# Reading a Binding Site on a ParB/Sulfiredoxin Domain

The target is a bacterial ParB/Sulfiredoxin domain-containing protein, and the binder is a 93-residue minibinder built from helices. The site poses a mixed chemical problem. Oily side chains such as M71, L85 and L116 lie close to charged ones such as E72, D75 and K120, and the backbone between Y115 and E119 has polar groups that can take part in hydrogen bonds. A binder has to satisfy all three kinds of surface at once.

The target's sequence: MRERIEKEKKMPKIPQIIKDVGFDFHWSEEKVWKLEVAITEMDIRELLWHFDVPFLDAKGERYNLTPREMMEHPDEHPEEHTRTLNADMRYPLDIMENKGRWLMLDGLHRLMKAYLNAEKSVRVRIIPRERIPEIVQ

The starting binder, which serves as the first template: SPEVEEARRELERILGRHGVNNAAVNVLERLGSAEAFRRFVETVRRYKDDLPALKAALFELFRELGRSDLFLSAYYMVKRALEEEAAEEAAAQ

Co-folded model of the target and the binder:
């Protein structure tokens, strides 16, 4: 019998800062998109704190690249840079209050694109915390 | 605003007909002063052929203006304009 040894999948370690700021549940972006929530405008400055948290991936590792570092050095991070430039601005950002801040459920690359375009505000959907049971997976 | 439009036209002269887009207008409007417009335009004019020098000069300019929040937007706008102009010139040959 020719046995292929499956390598142990590399389990990404989630940095403490991600755990500190993050949601305490897992959610489906598709379920969030199906919600009917009003679109509003939000000053982009309310969301820029995301840029200093390592939400992005680099060098085959998850959660080890900040949006700020990627945007400052795009040639070093071509995959994330391309995703940012290709973000579809037709769709509003999905956010939820968490621990005193607006935390992204979906749209980080759209946020970065808006920032790079020098936009003062972004279109958001503010998902109430009461809707968590509808979006968990 | 007449001052934003004049700066936009100067950038178009420097960067080519595709060199000014919504991001350029946004940066100029957020800068908000004729002096800042002039310094931005002159920095682009001086360094457009040396992208690393342009990046450094724009970083310092926006830091001096107290608008470091606009540096990446400004740099990306100019860099993309230069890349689009170069691509158009190559396609025409």
């Amino acid at each position: 019998m020719r046995e292929r040894i499956e390598k142990e999948k590399k389990m990404p370690k989630i940095p403490q800062i991600i755990k500190d700021v993050g949601f305490d549940f897992h959610w489906s972006e598709e379920k969030v998109w199906k919600l009917e929530v009003a679109i509003t405008e939000m000053d982009i400055r309310e969301l820029l704190w995301h840029f200093d948290v390592p939400f992005l991936d680099a060098k085959g590792e998850r959660y080890n690249l900040t949006p700020r570092e990627m945007m400052e050095h795009p040639d070093e991070h071509p995959e994330e840079h391309t995703r940012t430039l290709n973000a579809d601005m037709r769709y509003p950002l999905d956010i939820m209050e968490n621990k005193g801040r607006w935390l992204m459920l979906d749209g980080l690359h759209r946020l970065m694109k808006a920032y790079l375009n020098a936009e003062k505000s972004v279109r958001v959907r503010i998902i109430p915390r009461e809707r968590i049971p509808e979006i968990v997976q | 605003s007449p001052e934003v439009e004049e700066a936009r036209r100067e950038l178009e002269r420097i960067l080519g007909r595709h060199g000014v887009n919504n991001a350029a207008v946004n940066v100029l409007e957020r800068l908000g002063s004729a002096e800042a417009f002039r310094r931005f335009v002159e920095t682009v004019r001086r360094y457009k052929d040396d992208l690393p020098a342009l990046k450094a000069a724009l970083f310092e300019l926006f830091r001096e203006l107290g608008r470091s929040d606009l540096f990446l937007s400004a740099y990306y706008m100019v860099k993309r304009a230069l890349e689009e102009e170069a691509a158009e010139e190559a396609a025409a040959q």

Every structure and every binding outcome here comes from computation, not from the bench, and any of them may be mistaken.

In the starting model, the binder's second and fifth helices do most of the work. N26 and R30 reach the target's backbone near N117 and A118, while D69, L72, S73 and Y76 line the fifth helix. K55, on the fourth helix, reaches the backbone of E72.

## 1. Positions 23, 73 and 80

Would you expect A to Y at position 23, S to Y at position 73 and R to Y at position 80, made together, to loosen this binder's hold on the target?

Result: Yes, the hold is predicted to loosen by a large margin, and the template stays as it was. In the template, the binder's A23 sits against the target's N117, S73 hydrogen-bonds to the backbone of Y115 and L116, and R80 only grazes L85. With three tyrosines, the model no longer gives a trustworthy placement, so no new contacts can be read. Crowding by the larger side chains may contribute, but the trio cannot show which edit matters.

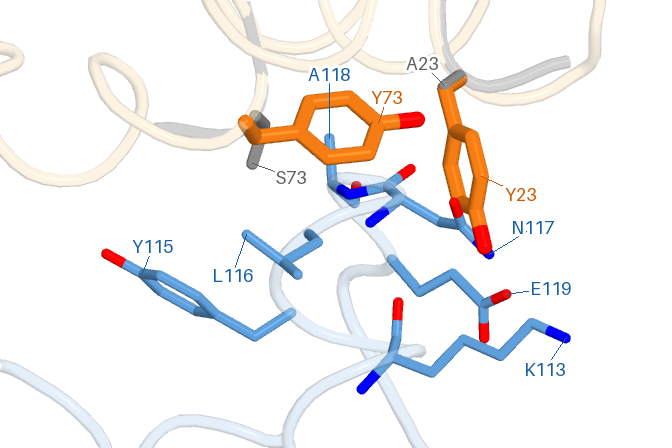
S to Y at position 73 and A to Y at position 23, laid onto the earlier design's pose, with old side chains gray, new ones orange and target residues, including Y115, L116, N117 and A118, blue. The close-ups each come from a single predicted structure, whose polar contacts are dashed; the text counts only contacts that most of the models share.

## 2. Position 73 alone

If S to A at position 73 were made, would predicted binding to the target suffer?

Result: Yes, binding is predicted to suffer badly, and the template is kept. S73, on the fifth helix, uses its side chain to hydrogen-bond to the backbone of the target's Y115 and L116, and it also rests on L116 and A118. Alanine has no hydroxyl, so those hydrogen bonds cannot form. That may be part of the story, though the modelled position of the variant is too uncertain to confirm it.

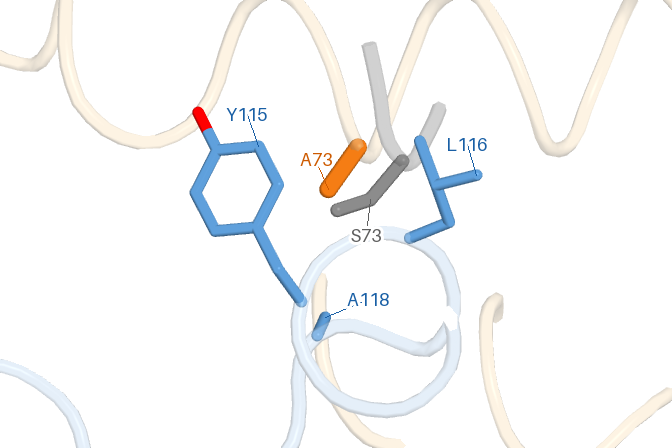
S to A at position 73, with the target's Y115, L116 and A118.

## 3. Positions 73 and 85

Does S to A at position 73, combined with E to A at position 85, reduce the binder's predicted affinity for the target?

Result: No, the pair is predicted to raise it clearly. Both edits are carried forward into the new template. A73 loses the serine's hydrogen bonds but still rests on the target's L116 and A118. Position 85, also on the fifth helix, has no lasting contact with the target before or after. Elsewhere, the binder's R30 gains a hydrogen bond to the backbone of E119. These contacts do not explain why the pair does well when the alanine at position 73 alone does not.

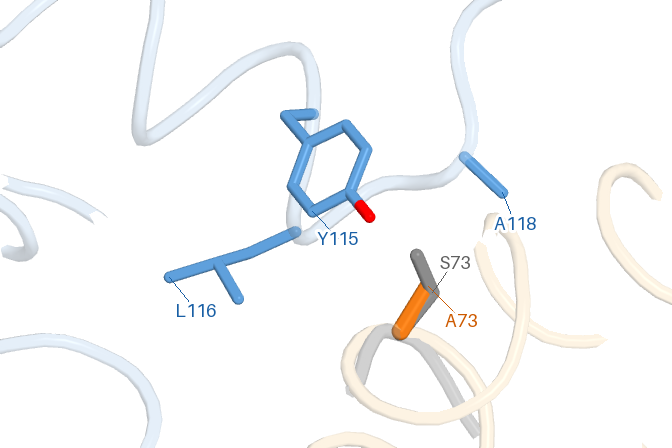
S to A at position 73 in the paired variant, with the target's Y115, L116 and A118.

## 4. Positions 69, 72 and 76

Would you expect D to N at position 69, L to F at position 72 and Y to L at position 76, made together, to loosen the binder's hold?

Result: Yes, a large loosening is predicted, and the template is unchanged. All three residues sit on the fifth helix. D69 hydrogen-bonds to Y115 through its own backbone, L72 nestles against M71, E72 and Y115, and Y76 hydrogen-bonds to the backbone of M71 while covering M71, P74, H81 and L116. The variant has no reliable modelled placement. Leucine lacks tyrosine's hydroxyl, which may hurt at position 76, but the three effects cannot be separated here.

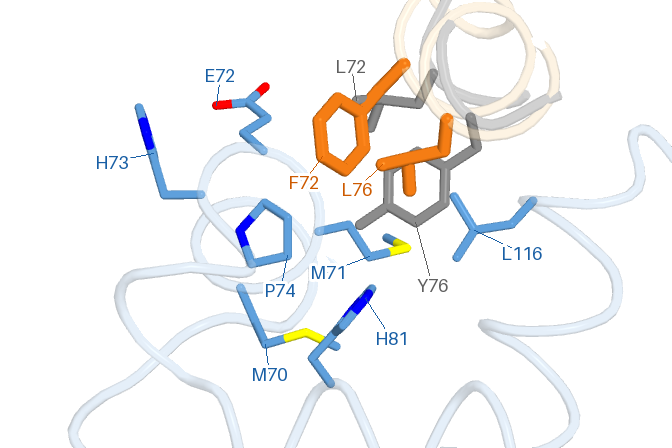
L to F at position 72 and Y to L at position 76, laid onto the earlier design's pose, with target residues including M71, E72, P74, H81 and L116.

## 5. Position 23 alone

If A to H at position 23 were made, would predicted binding suffer?

Result: Yes, it is predicted to suffer heavily, so the edit is dropped. A23, on the second helix, is a small residue resting against the target's N117. Histidine is bulkier and more polar, and the model cannot place the variant with confidence. A likely inference is that this spot has little room for a larger side chain.

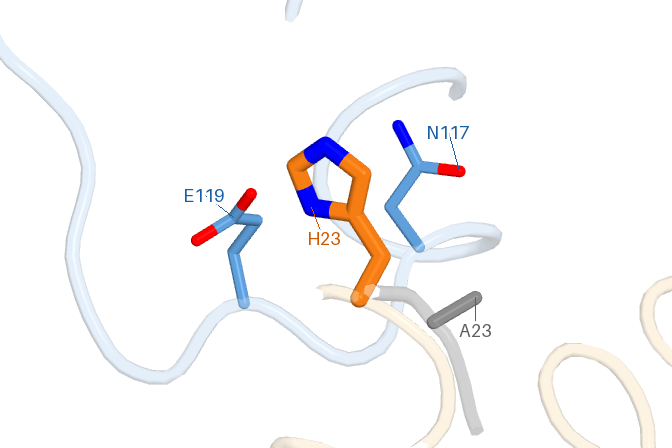
A to H at position 23, laid onto the earlier design's pose, with the target's N117 and E119.

## 6. Position 77

Does M to N at position 77 reduce the binder's predicted affinity?

Result: No, it is predicted to raise it by a large margin, and the edit joins the template. M77, on the fifth helix, makes no lasting contact with the target. N77 hydrogen-bonds to the backbone of L116, a job that methionine's oily side chain is poorly suited to do. Other contacts change too: K55 now forms a salt bridge with E72 in place of its hydrogen bond to that residue's backbone, and L72 reaches R68, while A73 gives up its contacts with L116 and A118. The new polar partner for L116 probably helps.

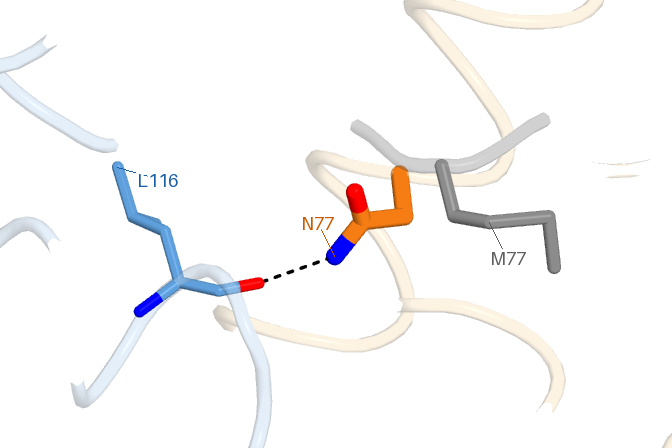
M to N at position 77, with the target's L116.

## 7. Position 55

Would you expect K to M at position 55 to loosen the binder's hold?

Result: Yes, the hold is predicted to loosen greatly, and the template keeps its lysine. K55, on the fourth helix, lies against the target's E72 and forms a salt bridge with it. Methionine is of similar length but carries no charge, so it cannot replace that attraction. This plausibly contributes to the loss, although the variant's placement is too uncertain to show its new contacts.

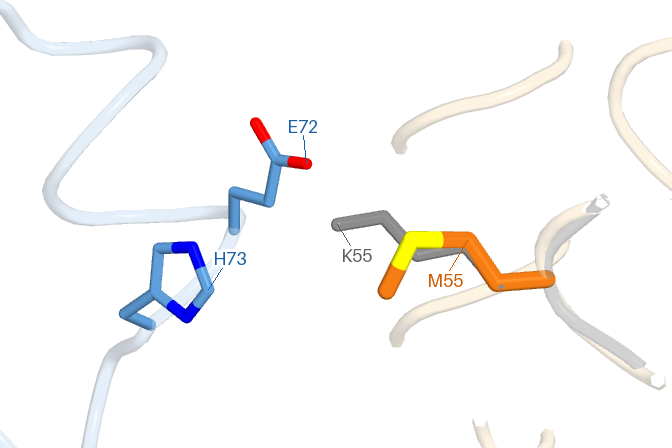
K to M at position 55, laid onto the earlier design's pose, with the target's E72 and H73.

## 8. Position 26

If N to V at position 26 were made, would predicted binding suffer?

Result: Yes, a clear loss is predicted, and the edit is not kept. N26, on the second helix, hydrogen-bonds to the backbone of the target's N117 and touches A118. V26 keeps the contact with A118 but loses the hydrogen bond, as expected of a purely oily side chain. That missing bond is the likeliest reason for the decline.

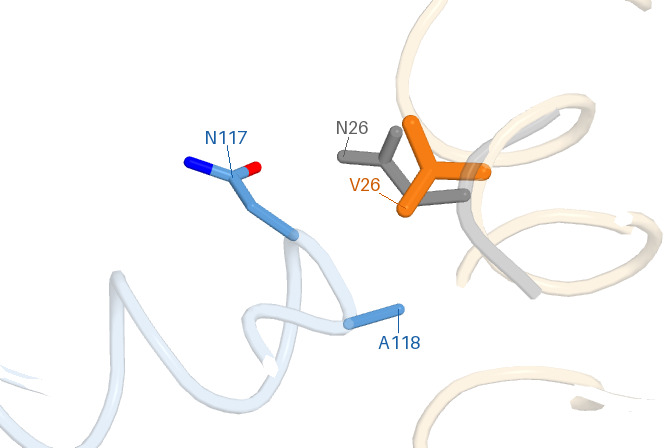
N to V at position 26, with the target's N117 and A118.

## 9. Position 34

Does A to P at position 34 reduce the binder's predicted affinity?

Result: No, it is predicted to leave the affinity about as it is, and the template does not change. Position 34 is on the third helix and has no lasting contact with the target with either residue. Proline can disturb a helix, but no such cost shows in this prediction. Distance from the target probably accounts for the small effect.

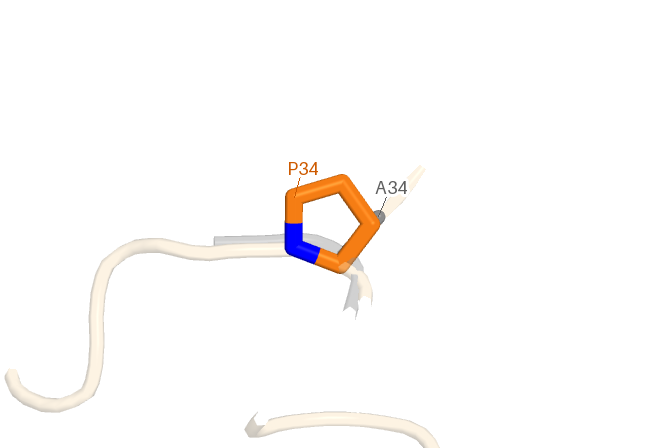
A to P at position 34, where no target residue is close enough to be drawn.

## 10. Position 83

Would you expect E to K at position 83 to loosen the binder's hold?

Result: No, the hold is predicted to be about the same, and the edit is not carried forward. E83, on the fifth helix, sits near the target's D75, which is also negative. K83 turns that repulsion into a salt bridge, but the binder's K79 loses its own salt bridge with D75 and instead hydrogen-bonds to the backbone of E72. D69 also gains a contact with R45. One charge pairing seems to replace another, which may be why there is little net change.

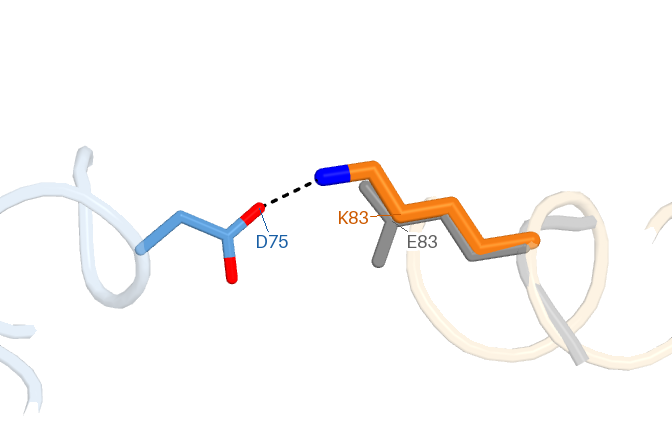
E to K at position 83, with the target's D75.

## 11. Position 76 alone

If Y to F at position 76 were made, would predicted binding suffer?

Result: Yes, it is predicted to suffer severely, and the template keeps its tyrosine. Y76 hydrogen-bonds to the target's H81 and covers P74, H81 and L116. In the variant the modelled pose shifts, F76 rests on L85 instead, and K55 loses its contacts with E72. Phenylalanine keeps the aromatic ring but not the hydroxyl, so the lost hydrogen bond is a reasonable suspect.

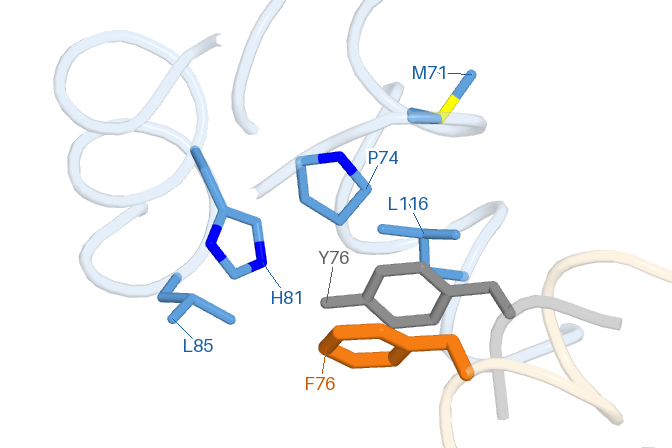
Y to F at position 76, with the target's M71, P74, H81, L85 and L116.

## 12. Position 80 alone

Does R to Q at position 80 reduce the binder's predicted affinity?

Result: Yes, a large reduction is predicted, and the edit is rejected. R80, on the fifth helix, only brushes the target's H81 and L85, and Q80 has no lasting contact. The edit removes a positive charge, but such faint contacts do not explain so large a loss.

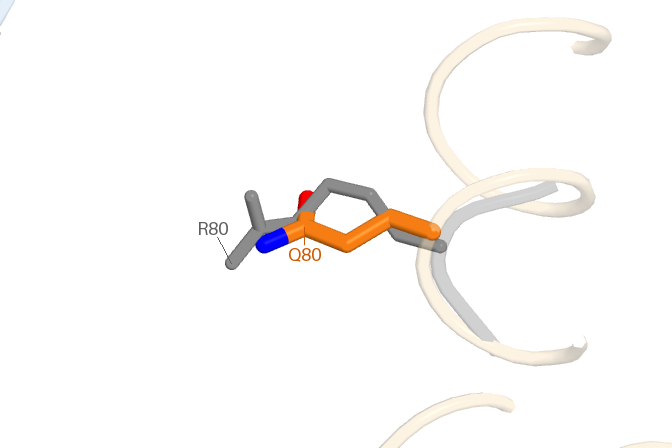
R to Q at position 80, with the old binder laid onto the new pose and no target residue close enough to be drawn.

## 13. Positions 26 and 55

Would you expect N to L at position 26 together with K to V at position 55 to loosen the binder's hold?

Result: Yes, a large loosening is predicted, and neither edit is kept. The template's N26 hydrogen-bonds to the backbone of the target's N117, and its K55 pairs with E72. Leucine and valine can supply neither interaction through their side chains, which may explain the loss. The modelled placement is unreliable, and this variant does not divide the blame between the two.

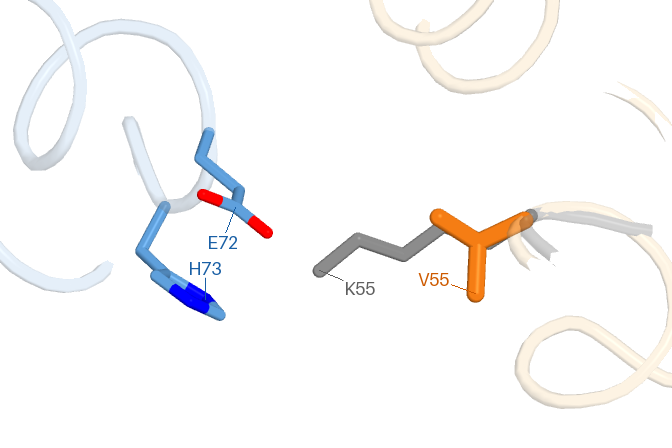
K to V at position 55, laid onto the earlier design's pose, with the target's E72 and H73.

## 14. Positions 14, 22 and 37

If I to V at position 14, N to K at position 22 and F to Q at position 37 were made together, would predicted binding suffer?

Result: No, binding is predicted to improve clearly, and all three edits enter the template. Positions 14 and 37, on the first and third helices, have no lasting target contact before or after. On the second helix, K22 comes just within reach of the target's E119, where N22 had no lasting contact. Opposite charges could help there, but the touch is faint and the trio leaves the credit unassigned.

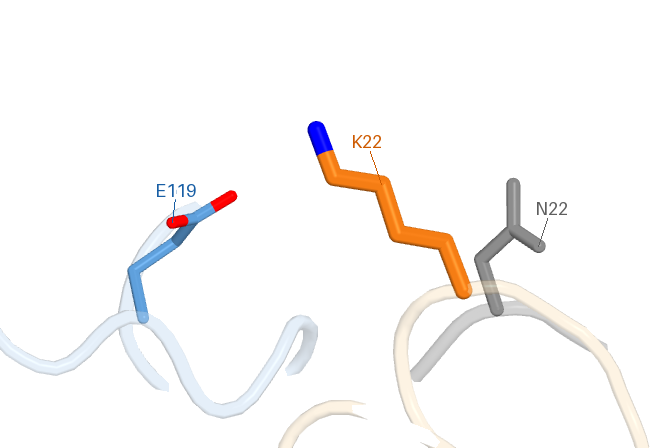
N to K at position 22, with the target's E119.

## 15. Positions 27 and 69

Does V to Y at position 27, combined with D to S at position 69, reduce the binder's predicted affinity?

Result: Yes, it is predicted to reduce it greatly, and the template stands. V27, on the second helix, lightly touches the target's A118, and D69 hydrogen-bonds to Y115 through its backbone. The variant has no dependable modelled placement. Since serine also has a backbone that could make such a bond, the contacts alone do not explain the loss, and the two edits remain entangled.

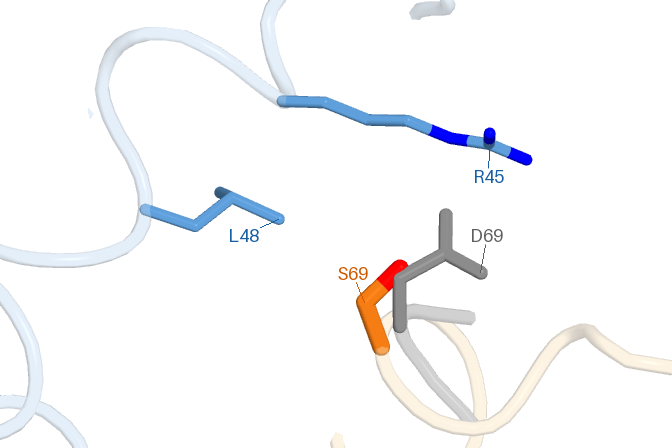
D to S at position 69, laid onto the earlier design's pose, with the target's R45 and L48.

## 16. Positions 22 and 76

Would you expect K to W at position 22 together with Y to M at position 76 to loosen the binder's hold?

Result: Yes, the hold is predicted to loosen greatly, and neither edit is adopted. K22 barely reaches the target's E119, while Y76 hydrogen-bonds to H81 and covers P74, H81 and L116. Methionine has neither the ring nor the hydroxyl of tyrosine, a plausible source of trouble, but the tryptophan's share is unknown and the variant cannot be placed with confidence.

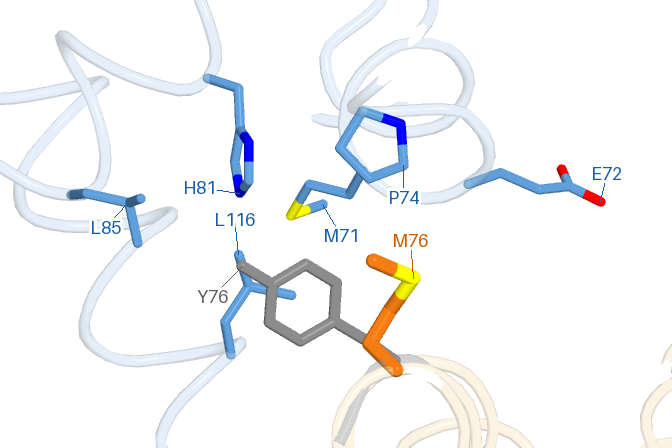
Y to M at position 76, laid onto the earlier design's pose, with target residues including M71, P74, H81, L85 and L116.

## The best design

The best prediction belongs to the template formed at variant 14. It carries A73, A85, N77, V14, K22 and Q37, and its predicted binding is far better than the starting design's.

The final binder's sequence: SPEVEEARRELERVLGRHGVNKAAVNVLERLGSAEAQRRFVETVRRYKDDLPALKAALFELFRELGRSDLFLAAYYNVKRALEEAAAEEAAAQ

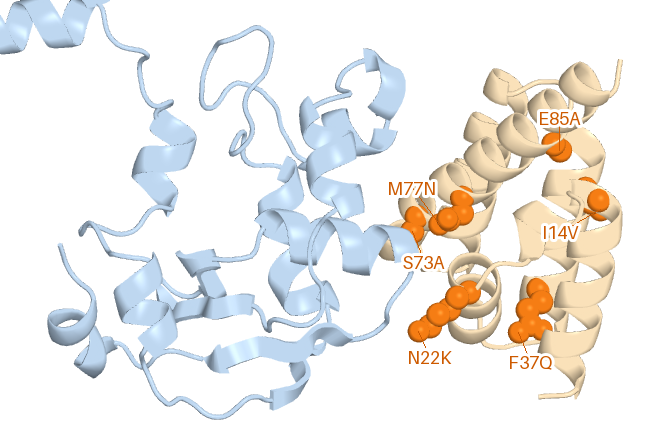
The whole final complex, with the target pale blue, the binder pale orange and the side chains that differ from the start shown as orange spheres.

## What this target wants from a binder

The predictions favor a fifth helix that mixes polar and oily contacts. Position 76 wants tyrosine: phenylalanine alone fares far worse, and leucine and methionine fail in combinations. Position 77 favors asparagine, which can reach the backbone of the target's L116. Position 73 seems to want a small residue, but alanine's standing depends on its company, since it does well with the edit at position 85 and poorly without it. Arginine is favored at position 80, for reasons the contacts leave open. D69 and L72 also touch the target, but their edits were never tested alone.

On the second helix, position 23 favors small alanine, and position 26 favors asparagine, which can hydrogen-bond to the backbone of N117. On the fourth helix, position 55 favors a positively charged lysine facing the target's E72.

What to avoid, on these predictions, is bulk at position 23 and purely oily replacements at positions 26 and 55. A new salt bridge also promises little if it displaces an existing one, as at position 83. Edits away from the interface can be neutral, as at position 34, or can accompany a gain that the contacts do not explain.